Target, the outer membrane lipoprotein Blc from Alphaproteobacteria: MGLTNACNVDDEKEIAEMNLKRTIGLFAALVLLSACAGKSIDAIPVSDFNSQRYLGKWYEIARLDHSFERGLSNVTASYAKRSDGQIKVVNRGFDDEADRFKQATGRAKFADDPSSGKLRVSFFGPFFGDYIIFGLSDDYRHAYVSGGNDKYLWLLSRSRSVPPSVRRDFIKRANALGYDTGALIWVDQSRTE

Starting design, an 80-residue minibinder: DDDDDDELIELIKKIIMILKILKYLEENPHKYSPQTLEAFFDIVALAAQDPKISAADFKEFLKRAKKYSGNYDLFNDDDQ

Here is the predicted structure of the unmutated complex.
């Protein structure tokens, strides 16, 4: 699936100039962007969320495939408090094709109420995406996270594996939200570094 | 002369910025890894559907994308 509608405009200016070719490209781009963005998922964030207890390292046990993590194994997410009150996010994973670990650093902030498990996360530029914790064990060892649409779903754990009961509960609750859990990648966590 | 034209103008500015970003990415496929390029398209697609994101935000995205050429790291590690 390559790019099918390449418009080659060599001389680009900041001037907002519309012509027929750009108008057609604009409409096609909007259609393509809508198809790529996925279907909205209405995950209900946990209440009484204690962000201090959520900090530290989490292993990614499962995910739905998406461009940010494609081909990665041994994925971890680490959260630490920043001096500005936001949360520093470090996602690290082993890139099988490149045969080395890679990482991305981002930041998270609360969507509104810091006692709600709804955050906003950014790894590039001014854009923030949803990070909705819709399941969280009382001991903060297992977390179910939605990115707000049907392409972004994670099972996180303090350990490299989860009990079968946690796996079953995650699948059940994700299915109820509308996720295709048959497409889950169960992440290889066997490599230590 | 209609004030409703201001809202249309802002929407047009946003769409034009999105198209500029898409054009830039299509014209510079070798500047980034395939994985980074795919991630950039996904970021723009998600942002385009968020009504809270302005044309100025898309302009800033393009500026930052041009600055970070050739690296898999999607963000500046010096985010202090």

The binder's first helix lies against target Leu26. Its second runs from target Leu33 and Ala37 to the loop bearing Ser67, Phe68 and Arg70. Its third helix and the tail beyond meet a hydrophobic target loop containing Phe124, Pro126 and Phe127. All structures here are computed models, and every binding outcome is a prediction drawn from them, not a measurement.

## Mutant 1: I15T

With I15T, in the first helix, the modelled interface improves. Binder Ile15 packs on target Leu26, whereas the smaller, polar threonine only grazes Leu26 and Leu30. The pose shifts, bringing binder Ala45 onto target Ala37 and moving binder Arg64 away from the like charge of target Arg107. The benefit may come from this repositioning. The mutant becomes the incumbent, the best design so far and the parent of the next swap.

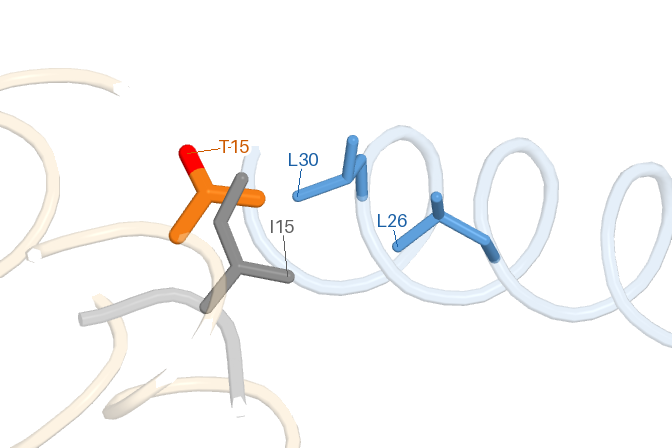
I15T beside target Leu26 and Leu30, with the old side chain gray, the new one orange and target residues blue. Each close-up shows one of several predicted models, with close polar atoms joined by dashes; a bond that most other predictions lack is treated as absent in the text.

## Mutant 2: F58I

F58I, in the third helix, underperforms badly in silico. Binder Phe58 rests against target Phe127, which isoleucine hardly reaches. The pose moves, and a new contact between binder Val44 and target Leu33 does not compensate. A short, branched side chain seems a poor substitute for the ring, and the incumbent stands.

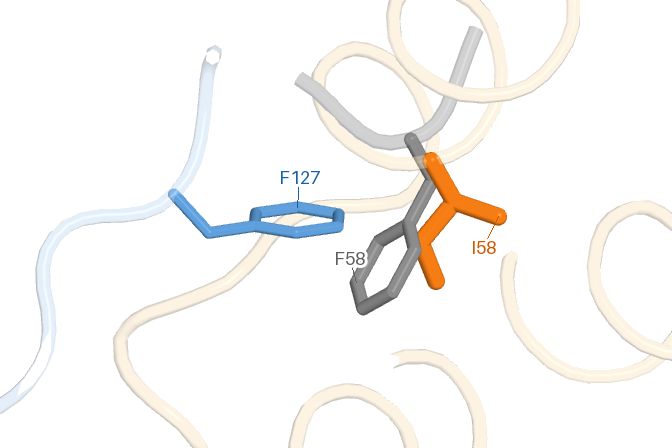
F58I beside target Phe127.

## Mutant 3: F61M

By the model, F61M is far less likely to bind and is dropped. Binder Phe61, also in the third helix, spans target Phe124, Pro126 and Phe127. With methionine, no reliable pose emerges. Hydrophobicity alone is apparently insufficient, and this patch may need a flat, rigid partner.

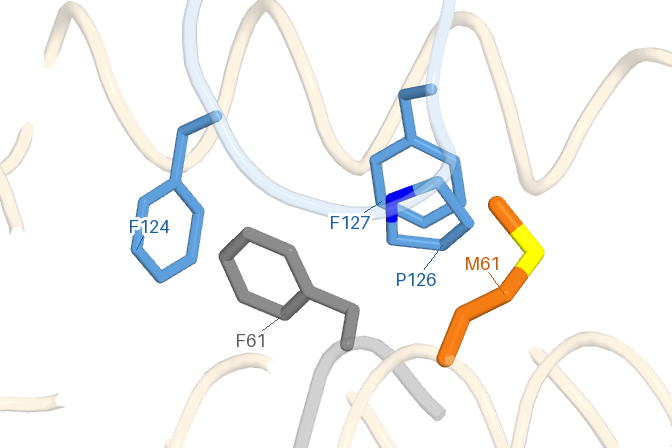
F61M, laid onto the earlier design's pose, with target Phe124, Pro126 and Phe127.

## Mutant 4: D57E

The modelled interface deteriorates sharply with D57E, which is discarded. Binder Asp57 lies against target Phe127 from the third helix. Glutamate keeps the charge and adds just one methylene, yet the complex can no longer be placed with confidence. The contacts do not explain so large an effect.

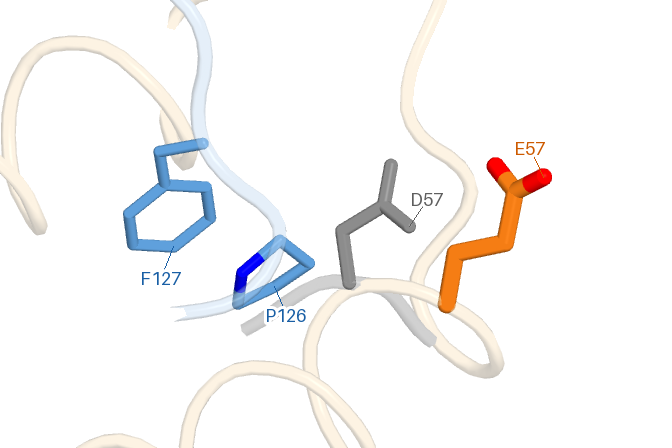
D57E, laid onto the earlier design's pose, with target Pro126 and Phe127.

## Mutant 5: A65Y

A65Y underperforms the incumbent by a wide margin in silico and is set aside. Binder Ala65, in the third helix, just brushes target Phe124. Tyrosine leaves the model without a dependable pose, perhaps because its rigid ring is too bulky for the gap.

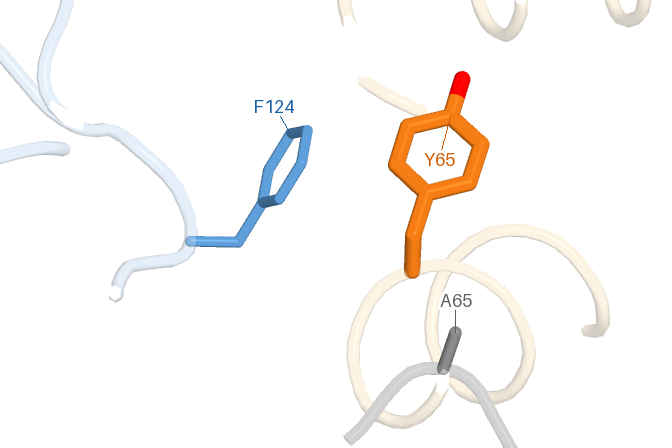
A65Y beside target Phe124.

## Mutant 6: F75W

F75W is more likely to bind, by the model, and becomes the incumbent. Binder Phe75, in the tail, packs on target Phe68, Lys102 and Ala104. Tryptophan retains these, extends to target Leu72, Asn91, Arg92 and Gln103, and hydrogen-bonds to the Phe68 backbone. Its larger ring and NH donor plausibly suit this partly polar pocket. Binder Asp78 also gains packing and a backbone hydrogen bond with target Phe101, although binder Ala39 and Ile43 lose touch with target Phe68.

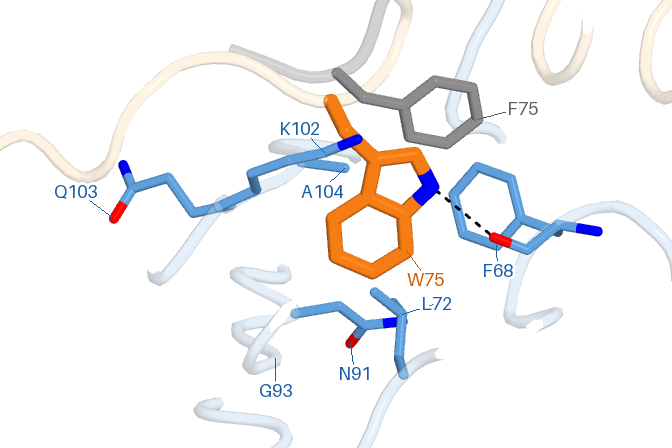
F75W among target Phe68, Leu72, Asn91, Lys102, Gln103 and Ala104.

## Mutant 7: Q35R

Q35R, in the second helix, outperforms in silico and is carried forward. Binder Gln35 hydrogen-bonds to the backbone of target Ser67 and Phe68. Arginine instead packs on target Phe68 and Leu72, bonds to the Arg70 backbone and forms a salt bridge with Asp95. A long side chain with a positive tip can serve both the hydrophobic surface and the acid, which probably accounts for the gain.

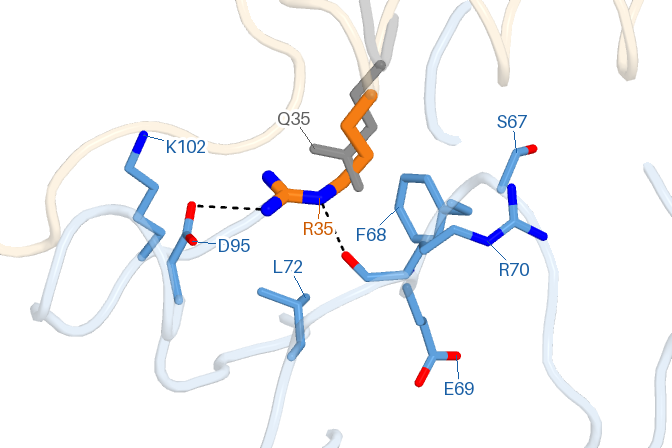
Q35R with target Ser67, Phe68, Arg70, Leu72 and Asp95.

## Mutant 8: Q49A

Q49A leaves the modelled interface about level, so the incumbent stays. Binder Gln49, in the second helix, hydrogen-bonds to target Ser34 and packs on Ala37, while alanine simply rests on Ser34. Binder Leu11, Ala48 and Arg64 pick up target Leu30, Leu33 and Pro126 respectively, possibly offsetting the lost bond.

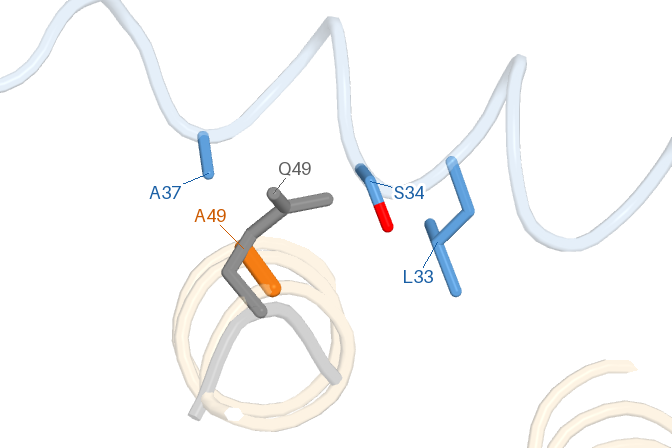
Q49A near target Leu33, Ser34 and Ala37.

## Mutant 9: D57I

The model rates D57I less likely to bind, and it is not kept. In the incumbent, binder Asp57 only skims target Pro126 and Phe127. Isoleucine packs properly on Phe127, but binder Leu22, Glu38 and Phe61 lose their respective contacts with target Leu33, Ser67 and Pro126. As with glutamate, replacing this aspartate may upset how the binder sits.

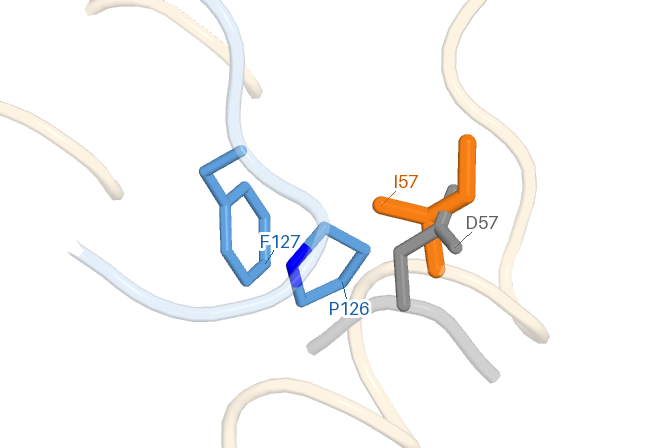
D57I beside target Pro126 and Phe127.

## Mutant 10: I16K

In silico, I16K ties with the incumbent, which remains. Isoleucine and lysine alike make only glancing contact with target Leu26, so this first-helix position seems peripheral enough to take a charge. Elsewhere, binder Gln49 gains a bond to the target Ser34 backbone, and binder Arg35 slips off target Leu72.

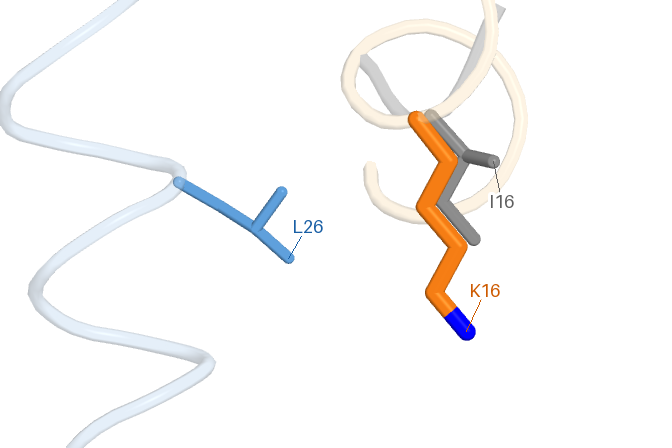
I16K beside target Leu26.

## Mutant 11: D78E

D78E makes little predicted difference and is not adopted. Either acid at this tail position packs on target Arg92 and Phe101 and forms a salt bridge with Arg92, so the extra length appears tolerated. Binder Arg35 again loses target Leu72.

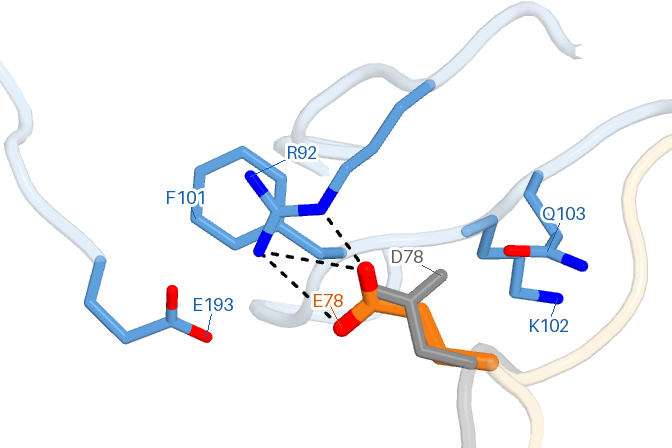
D78E near target Arg92, Phe101, Lys102 and Gln103.

## Mutant 12: E38A/L46E/A65L/L74I

The modelled interface improves with E38A/L46E/A65L/L74I, making it the new incumbent. In the second helix, Ala38 gives up glutamate's salt bridge to target Arg70 and most of its contact with Ser67. Binder Glu46 keeps leucine's packing on target Tyr152 and adds hydrogen bonds to Asn149 and the Gly38 backbone. Binder Leu65 packs on target Phe124, suggesting room for a moderate aliphatic side chain where tyrosine fares poorly. In the tail, Ile74 keeps target Phe68 but lets go of Phe124. Because the swaps arrive together, none can be credited individually.

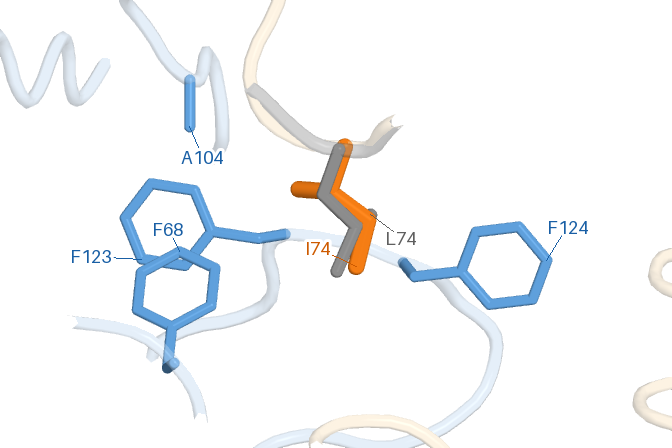
L74I with target Phe68, Ala104, Phe123 and Phe124.

## Mutant 13: R35Q/E46R/E60M/D77S

R35Q/E46R/E60M/D77S is much less likely to bind, by the model, and the incumbent holds. Binder Gln35 bonds to target Lys102 and the Phe68 backbone but forfeits arginine's packing and its salt bridge to Asp95. Binder Arg46 stays on target Tyr152, trading the Gly38 and Asn149 bonds for one to the Gly147 backbone. In the third helix, Met60 packs on target Pro126 just as glutamate does.

In the tail, Ser77 loses aspartate's salt bridges to target Arg100 and Lys102. Binder Asp78 also loses target Arg92 and its backbone bond to Phe101, though binder Trp75 gains one to target Gln103. Broken charge pairing is a plausible cause, but only position 35 has been tested alone, and there arginine is favored.

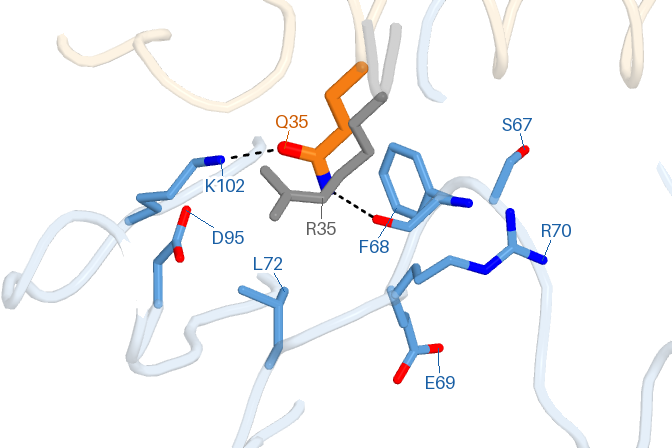
R35Q with target Phe68, Arg70, Leu72, Asp95 and Lys102.

## Mutant 14: N76K

N76K performs on a par with the incumbent in silico and is left behind. Both residues at this tail position hydrogen-bond to target Gln103 backbone to backbone, which likely explains why the side chain matters little.

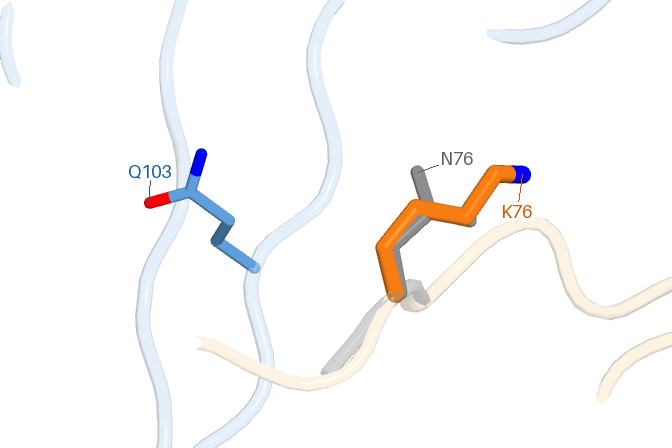
N76K beside target Gln103.

## Mutant 15: K20E/I53A/I74L/D78E

With K20E/I53A/I74L/D78E, the modelled interface is essentially no better or worse, and the incumbent is retained. Binder position 20, in the first helix, has no lasting target contact with either charge. Ala53, in the loop before the third helix, still packs on target Phe127, which binder Asp57 now meets too. Binder Leu74 regains target Phe124 while keeping Phe68. Binder Glu78 leaves target Arg92 and Phe101 for Gln103. Gains and losses may cancel, or each may be small.

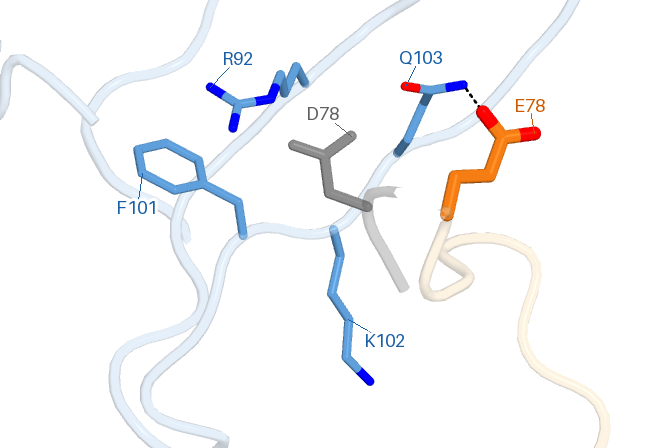
D78E near target Arg92, Phe101, Lys102 and Gln103.

## Mutant 16: Q49A

Applied to the current incumbent, Q49A is again neutral in silico and is not kept. Alanine exchanges glutamine's packing on target Ala37 for Ser34, and binder Ala48 gains a backbone hydrogen bond to that serine. The glutamine side chain appears dispensable in both backgrounds.

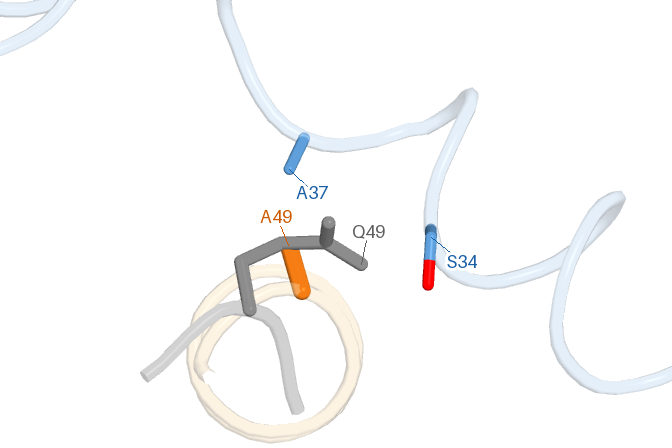
Q49A near target Ser34 and Ala37.

## The resulting design

The best design overall is mutant 12: DDDDDDELIELIKKTIMILKILKYLEENPHKYSPRTLAAFFDIVAEAAQDPKISAADFKEFLKRLKKYSGNYDIWNDDDQ

It carries I15T/Q35R/E38A/L46E/A65L/L74I/F75W. By the model it is far more likely to bind than the starting design, and its interface is predicted with confidence.

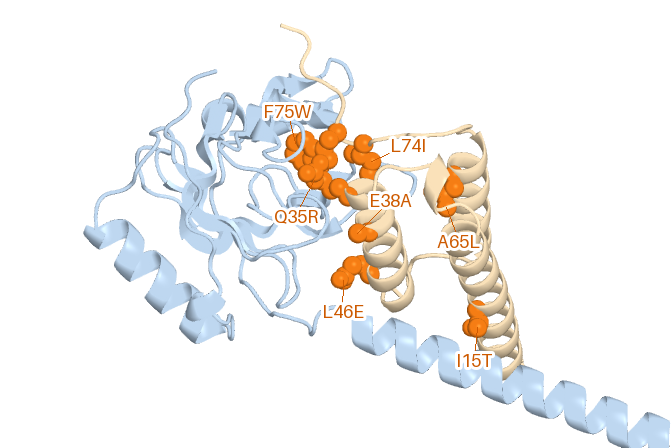
The whole final complex, with the target pale blue, the binder pale orange and side chains that differ from the start as orange spheres.

## What the target wants

The predictions favor hydrophobic cover over target Phe124, Pro126 and Phe127, with phenylalanine at binder positions 58 and 61 and aspartate retained at 57. At the pocket around target Phe68, they favor tryptophan at binder position 75, and arginine at 35 reaching target Asp95. Threonine is preferred to isoleucine at 15.

Support is less direct for binder Glu46 near target Asn149, binder Leu65 on target Phe124, and an acidic tail facing target Arg92, Arg100 and Lys102. Binder positions 16, 49 and 76 tolerate the swaps tried, and 78 accepts either acid.

The models argue against replacing the rings at 58 and 61 with isoleucine and methionine respectively, putting glutamate or isoleucine at 57, placing tyrosine at 65, or stripping several salt bridges at once.